The target is a DUF4326 domain-containing protein, or possibly just one domain of it. Its site is a patch of beta strands and adjoining loops, which a helical minibinder of 76 residues meets with its second and third helices.

Target sequence: MPTRIQRRRTRGWRMPSGAVYVGRGSRWGNPYRVARVGGGYVVEGPGWCSSHESRVEAHQVAVDRYRVWAVHQSGFVDQARARLAGCDLACWCAPGVPCHADVLLVVANTE

Starting binder: SVKKLAERIAKEAPKYFAKLGGIRKDYFKIFLRNKYDPQFSMNMFKHLAEEARKRGDEELAEIFERYAKEYEKLLA

This is the structural model for those sequences.
């Protein structure tokens, strides 16, 4: 079963063979970003601006927005299935942080 | 047009963002990144109006509400 993996900056870390990077800068990146504003967080992206006190909540909102946004992009589901099915997906997010890679795992590996 | 409104507000807004104090730079950057997205801008200015009211600055809140309404008209 494909899993989410954390890309790291530590010396010696390498992308596992067959894994695909889905973070910022890739075609799979989440256009909804979480920005720190004062002591809180803002989720910003296409048509969406919301504020939150919790970092985890803000990241969950960014993922929820990704899920809705992505399936309305032309060819997204077909391309995710074609390119990501069976692949582990790498992003910078720590294991306990909500991440759009979880959306991609579901979309790419289910019918 | 969305571009004409966004550019006017980008010129006017720094003096009003300045009244937000420590979050002024963060929100102005967020505005500039998204200024051609009228749905985003409408929602952001509604947020900022609420923030201004929490601080007791009703005049500033009314300014941000007016910006939100201008974007809302473009979406209608």
């Amino acid at each position: 079963m494909p899993t989410r993996i954390q890309r790291r900056r530590t010396r010696g870390w390498r992308m596992p063979s067959g894994a695909v990077y889905v973070g910022r800068g890739s075609r799979w990146g989440n256009p909804y970003r979480v920005a720190r504003v004062g002591g809180g967080y803002v989720v910003e992206g296409p048509g969406w601006c919301s504020s939150h006190e919790s970092r985890v909540e803000a990241h969950q909102v960014a993922v929820d927005r990704y899920r809705v946004w992505a399936v309305h992009q032309s060819g997204f589901v077909d391309q995710a299935r074609a390119r990501l099915a069976g692949c582990d997906l790498a992003c910078w997010c720590a294991p306990g942080v909500p991440c759009h890679a979880d959306v991609l795992l579901v979309v790419a590996n289910t019918e | 047009s969305v571009k004409k409104l966004a550019e006017r507000i980008a010129k006017e807004a720094p003096k009003y963002f300045a009244k937000l104090g420590g979050i002024r730079k963060d929100y102005f950057k967020i505005f500039l990144r998204n200024k051609y997205d009228p749905q985003f801008s409408m929602n952001m200015f509604k947020h900022l109006a609420e923030e201004a009211r929490k601080r007791g600055d009703e005049e500033l809140a009314e300014i941000f509400e007016r910006y939100a309404k201008e974007y809302e008209k473009l979406l209608a």

All structures and effects on binding here are computed predictions, plausible but not measured. Each candidate is made from the template, meaning the best design so far, and is compared with it. Changes always refer to binder residues.

## Candidate 1

Does the Q39L candidate bind the target better or worse than the starting template?

Neither; predicted binding is about the same. The binder's Gln39, on helix 3, rests against the target's loop residue Gly47, and leucine does likewise, so this contact seems not to need the amide. The change is not kept.

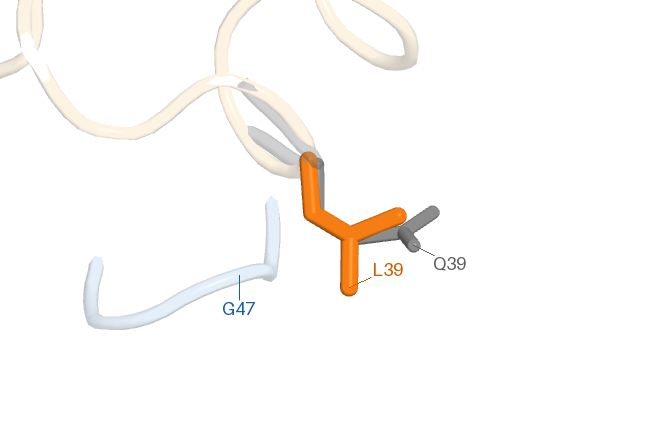
Q39L beside target Gly47, with the old side chain in gray, the new one in orange and the target in blue. These views use one predicted model apiece and draw its polar contacts as dashes; the discussion ignores those that don't recur across predictions.

## Candidate 2

If we introduce M44I, does binding go down?

Yes, predicted binding drops sharply. The binder's Met44, on helix 3, lies against target Cys49, whereas the isoleucine candidate cannot be placed reliably. Isoleucine is shorter and branches near the backbone, so it may not reach as methionine does. Met44 stays.

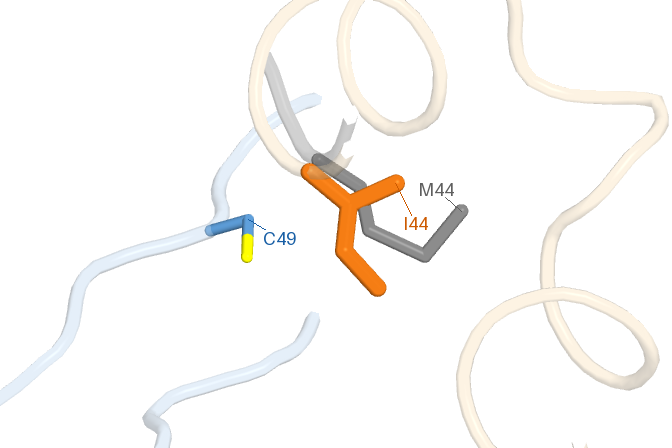
M44I beside target Cys49.

## Candidate 3

Is binding lower or higher after R33K?

Lower, by prediction. The binder's Arg33, on helix 2, forms a salt bridge with target Glu44 while lying against the target's own, like-charged Arg33. With lysine, the binding position becomes uncertain. Positive charge alone is apparently insufficient, and arginine is retained.

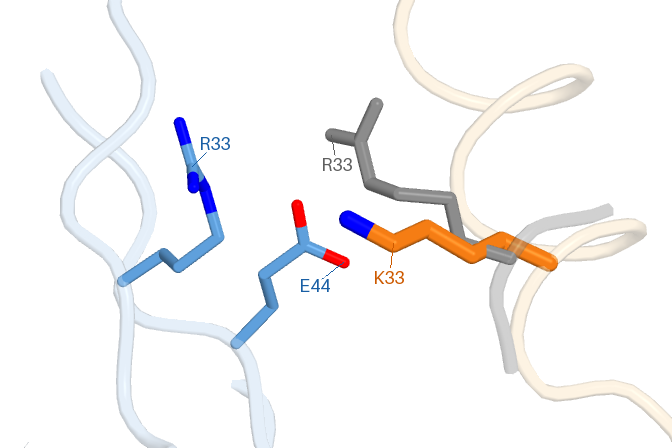
R33K with target Arg33 and Glu44.

## Candidate 4

Which binds more tightly, R24G+Y27L+Q39L or the template?

The candidate is predicted to, and it becomes the template. On helix 2, binder position 24 makes no lasting target contact as either arginine or glycine. Binder Tyr27 touches target Val37 and Val42, while the smaller Leu27 touches only Val37. Binder position 39 stays against target Gly47. Leucine may suit the nonpolar valine surface, but the contacts do not explain the gain, and this comparison singles out no one change.

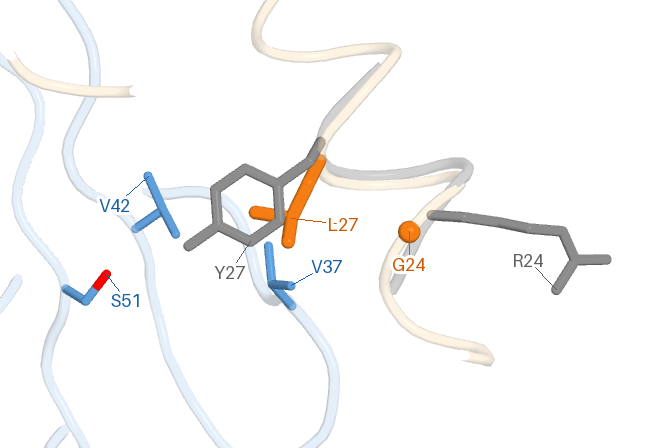
R24G+Y27L with target Val37, Val42 and Ser51.

## Candidate 5

Does the L39Q candidate bind better or worse than the new template?

Neither; the two are predicted to bind about equally. Both side chains sit against target Gly47. This reversal suggests that the preceding gain comes from R24G, Y27L or the pair. The template keeps Leu39.

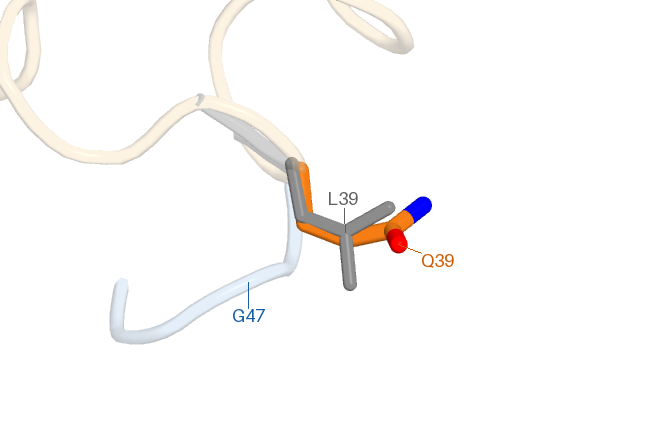
L39Q beside target Gly47.

## Candidate 6

Does binding go down if we introduce M44F?

No, predicted binding goes up. The binder's Phe44 meets target Cys49, as methionine did. A broad aromatic ring may cover this sulfur-containing side chain more fully, with less flexibility to lose on binding. M44F joins the template.

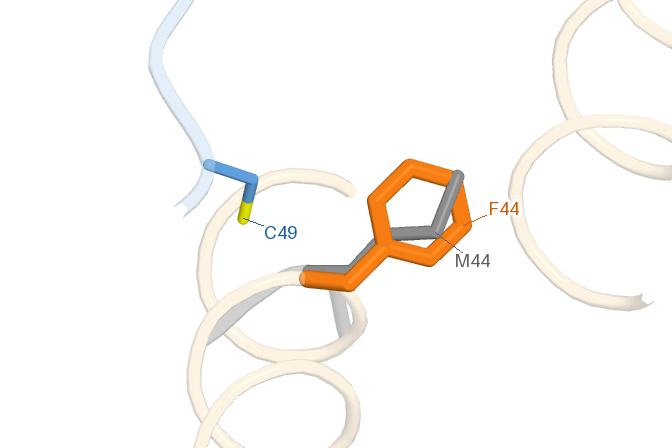
M44F beside target Cys49.

## Candidate 7

After D26M, is binding lower or higher?

It is predicted to be much lower. The binder's Asp26, on helix 2, touches target Val37, and the methionine candidate has no dependable placement. A hydrophobic partner for valine sounds reasonable, but aspartate's short length or its charge may matter here; the contacts leave the cause open. Asp26 stays.

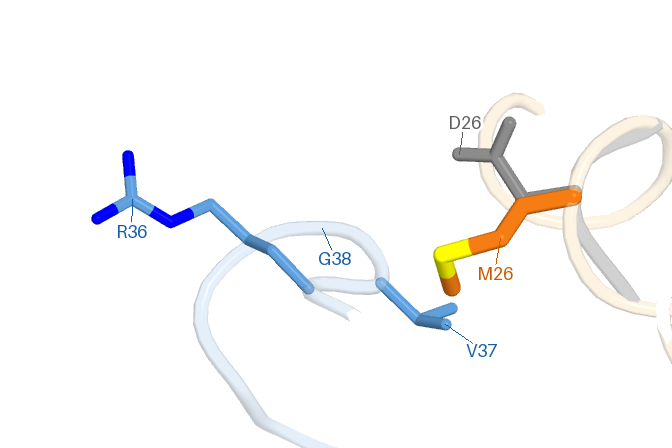
D26M laid onto the template's pose, with target Arg36, Val37 and Gly38.

## Candidate 8

Compare D37N with the template: which binds more tightly?

The template, by a wide predicted margin. The binder's Asp37, in the loop between helices 2 and 3, hydrogen bonds to the backbone of target Gly47. With asparagine, the binder sits differently and the new side chain only grazes target Cys49. A charged carboxylate is generally a stronger hydrogen bond acceptor than an amide, which may be why Asp37 serves better. It is retained.

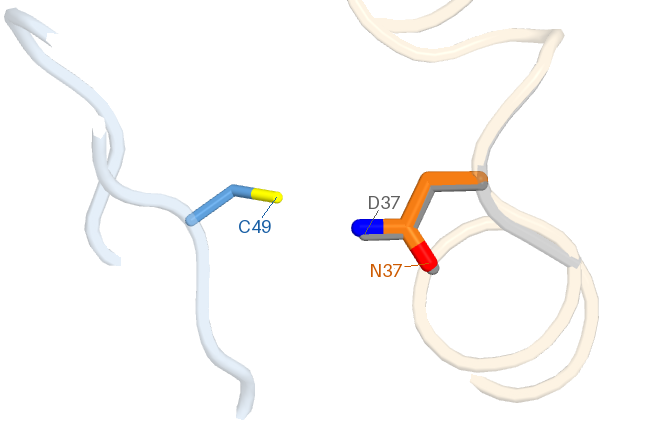
D37N near target Cys49, with the old binder laid onto the new pose.

## Candidate 9

Suppose you are considering ordering F40P. Does it bind better or worse than the template?

Far worse, according to the prediction. The binder's Phe40, on helix 3, nestles against target Glu44, Gly47, Trp48 and Cys49. With proline, no convincing complex emerges. The change removes the aromatic ring and may also distort the helix, so it has two likely costs. Phe40 stays.

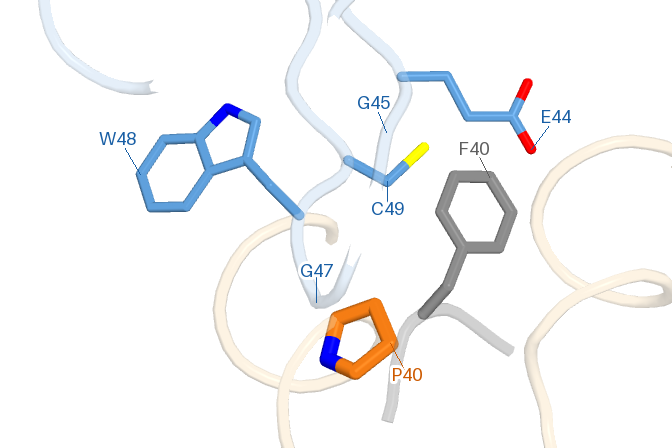
F40P with target Glu44, Gly45, Gly47, Trp48 and Cys49.

## Candidate 10

If we introduce D37Q+L39N+F44V, does binding go down?

Yes, computed binding falls steeply. In the template, Asp37 hydrogen bonds to target Gly47, Leu39 rests on that same glycine, and Phe44 covers target Cys49. The candidate cannot be positioned with confidence. Since binder position 39 has tolerated a swap, the other two changes are likelier causes, though neither is isolated. None is kept.

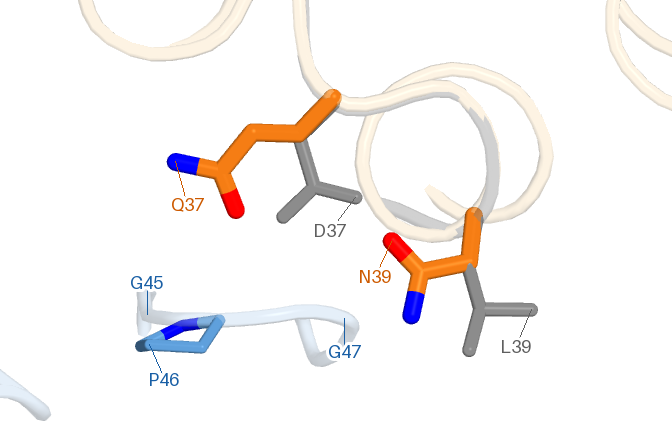
D37Q+L39N laid onto the template's pose, with target Gly45, Pro46 and Gly47.

## Candidate 11

Does R33Y leave binding lower or higher?

Much lower, in the prediction. Tyrosine cannot replace the salt bridge from binder Arg33 to target Glu44, and the candidate finds no reliable position. Its ring and hydroxyl apparently do not make up for the lost charge. The template stands.

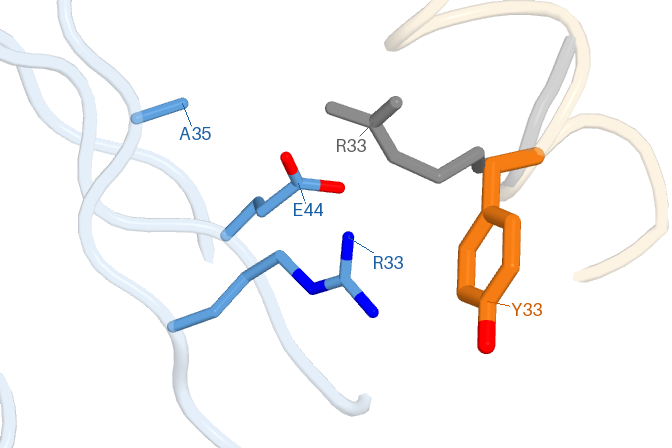
R33Y laid onto the template's pose, with target Arg33, Ala35 and Glu44.

## Candidate 12

Which holds the target more tightly, F44L or the template?

The template is predicted to bind far more tightly, and it stays. Binder Leu44 still touches target Cys49, so the contact alone does not explain the loss. Considering methionine and isoleucine too, this position seems to prefer a long or flat side chain to a shorter, branched one.

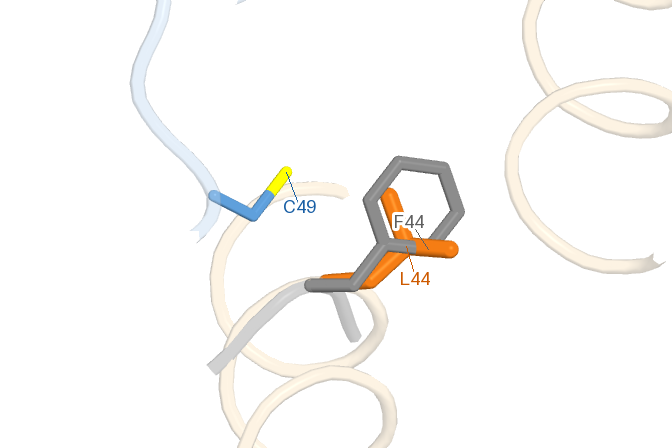
F44L beside target Cys49.

## Candidate 13

Would the F40Y candidate bind better or worse than the template?

Much worse, as modelled. Tyrosine adds only a hydroxyl to binder Phe40, yet the arrangement of the complex becomes doubtful. The space among target Glu44, Gly47, Trp48 and Cys49 may offer that group too little room or no hydrogen bond partner. Phe40 is retained.

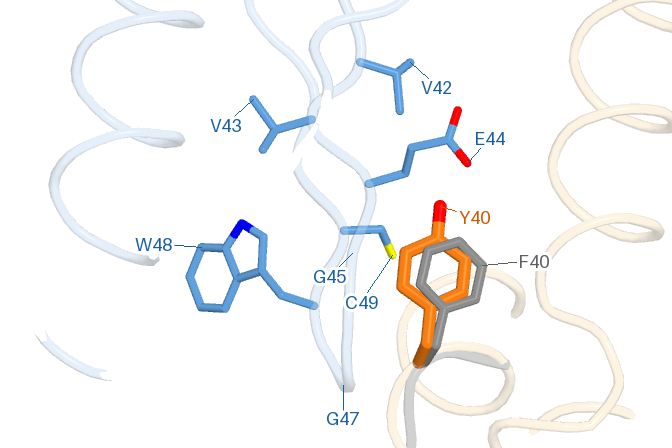
F40Y laid onto the template's pose, with target residues including Val42, Glu44, Gly47, Trp48 and Cys49.

## Candidate 14

Does introducing R33Q reduce binding?

Yes, predicted binding drops a long way. Glutamine can donate hydrogen bonds, but it is neutral and shorter than the binder arginine that pairs with target Glu44, and no trustworthy placement results. Together with lysine and tyrosine, it suggests a need for arginine's reach and charged guanidinium group. The template is unchanged.

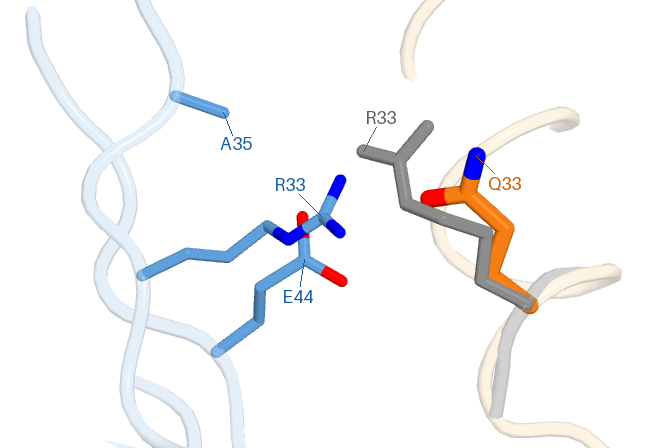
R33Q laid onto the template's pose, with target Arg33, Ala35 and Glu44.

## Candidate 15

Is binding lower or higher after H47V?

Higher, by prediction. The binder's His47, on helix 3, only brushes target Cys49, whereas Val47 settles against it. Binder Asn43 also gains a hydrogen bond to the backbone of target Gly47. The compact, nonpolar valine may let the helix seat more closely. H47V is carried forward.

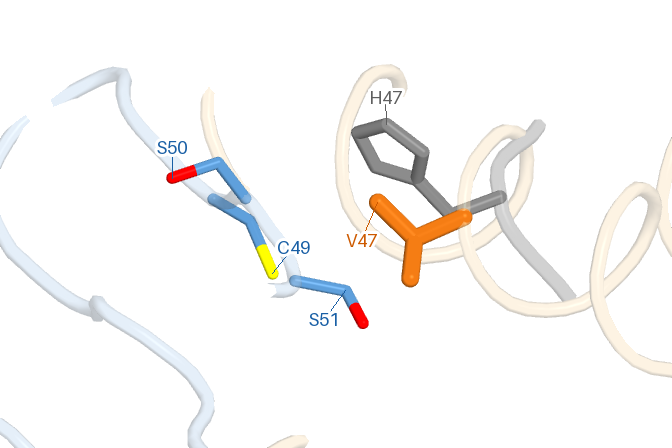
H47V with target Cys49, Ser50 and Ser51.

## Candidate 16

Compare K25G+D26F+F40W with the template: which binds more tightly?

The template, by a large computed margin. Its Lys25 has no persistent target contact, its Asp26 just reaches target Arg36 and Val37, and its Phe40 fits against target Glu44 and Gly47 through Cys49. The candidate's placement is uncertain. Glycine could loosen helix 2, and either larger side chain could crowd the interface, but these effects cannot be separated. None of the changes is kept.

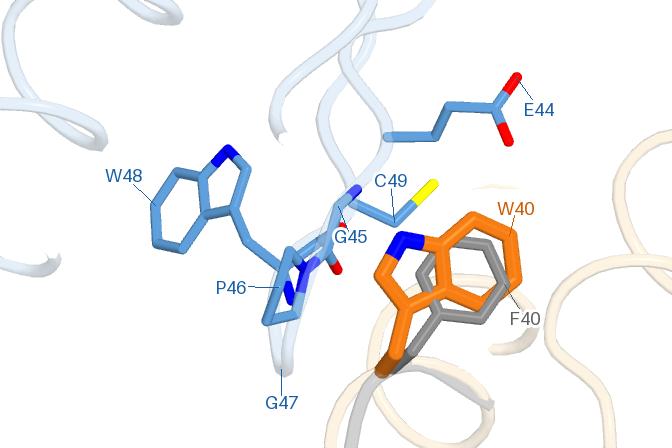
F40W laid onto the template's pose, with target Glu44 through Cys49.

## Candidate 17

Does the I30L+D37E+F40D candidate bind better or worse than the template?

Far worse, the prediction says, and the binder sits differently. On helix 2, binder Ile30 touches target Val42 and Glu44, while Leu30 meets target Ala35, Val37 and Val42. Binder Glu37 loses aspartate's hydrogen bond to target Gly47 and finds no stable partner. Binder Asp40 trades the ring's packing for a salt bridge with target Arg33. The new contacts apparently do not repay the lost ones, though no single change can be blamed. The template stands.

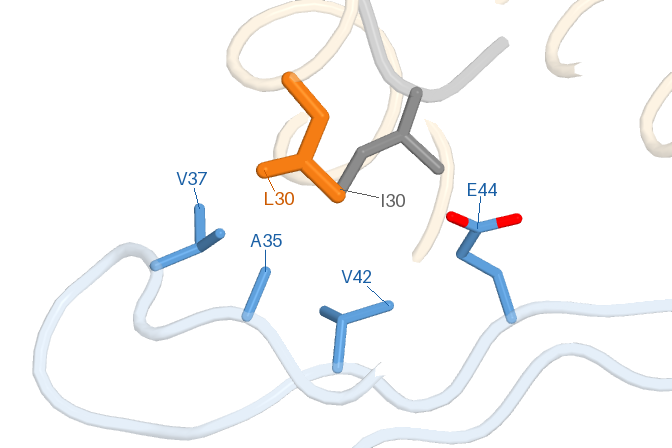
I30L with target Ala35, Val37, Val42 and Glu44.

## Candidate 18

If we introduce I30V, does binding go down?

Yes, predicted binding drops greatly. Binder Ile30 touches target Val42 and Glu44, but valine, one carbon smaller, keeps only the Glu44 contact. That extra carbon probably supplies important hydrophobic packing against the target's Val42. Ile30 stays.

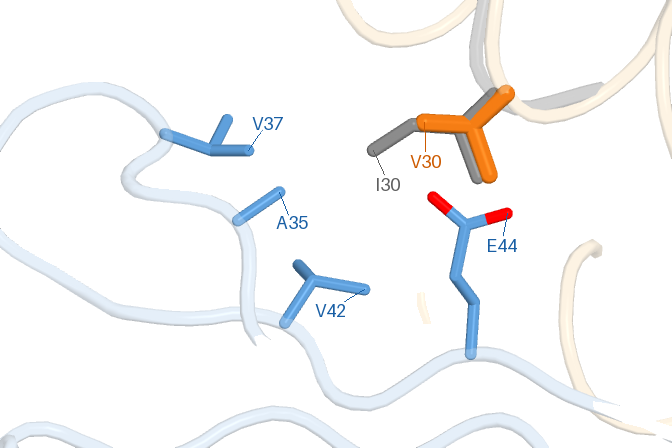
I30V with target Ala35, Val37, Val42 and Glu44.

## The best design

Candidate 15 is the best overall. It carries R24G+Y27L+Q39L+M44F+H47V and is predicted to bind far better than the starting binder, with a confidently modelled interface.

Final binder: SVKKLAERIAKEAPKYFAKLGGIGKDLFKIFLRNKYDPLFSMNFFKVLAEEARKRGDEELAEIFERYAKEYEKLLA

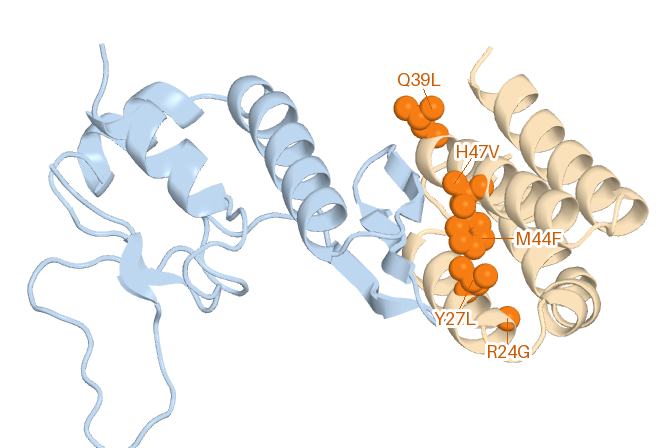
The whole final complex, with the target in pale blue, the binder in pale orange and the side chains that differ from the start as orange spheres.

## What this target wants

Along binder helix 2, the predictions favor nonpolar side chains facing the target's valines: Ile23 and Leu27 against target Val37, and Ile30 reaching target Val42. Leu27 is supported only in company with Gly24. The target's Glu44 takes a salt bridge from binder Arg33 and a hydrogen bond from binder Asn34, while the backbone of target Gly47 bonds to binder Asp37 and Asn43.

On binder helix 3, they favor phenylalanine at 40 against the target's strands and loop, with phenylalanine at 44 and compact valine at 47 covering target Cys49. Position 39 accepts either glutamine or leucine.

They argue against methionine at binder position 26, branched aliphatic residues at 44, and replacing the binder's Ile30, Arg33, Asp37 or Phe40. At those four positions, even the close substitutes valine, lysine, asparagine and tyrosine, respectively, weaken predicted binding.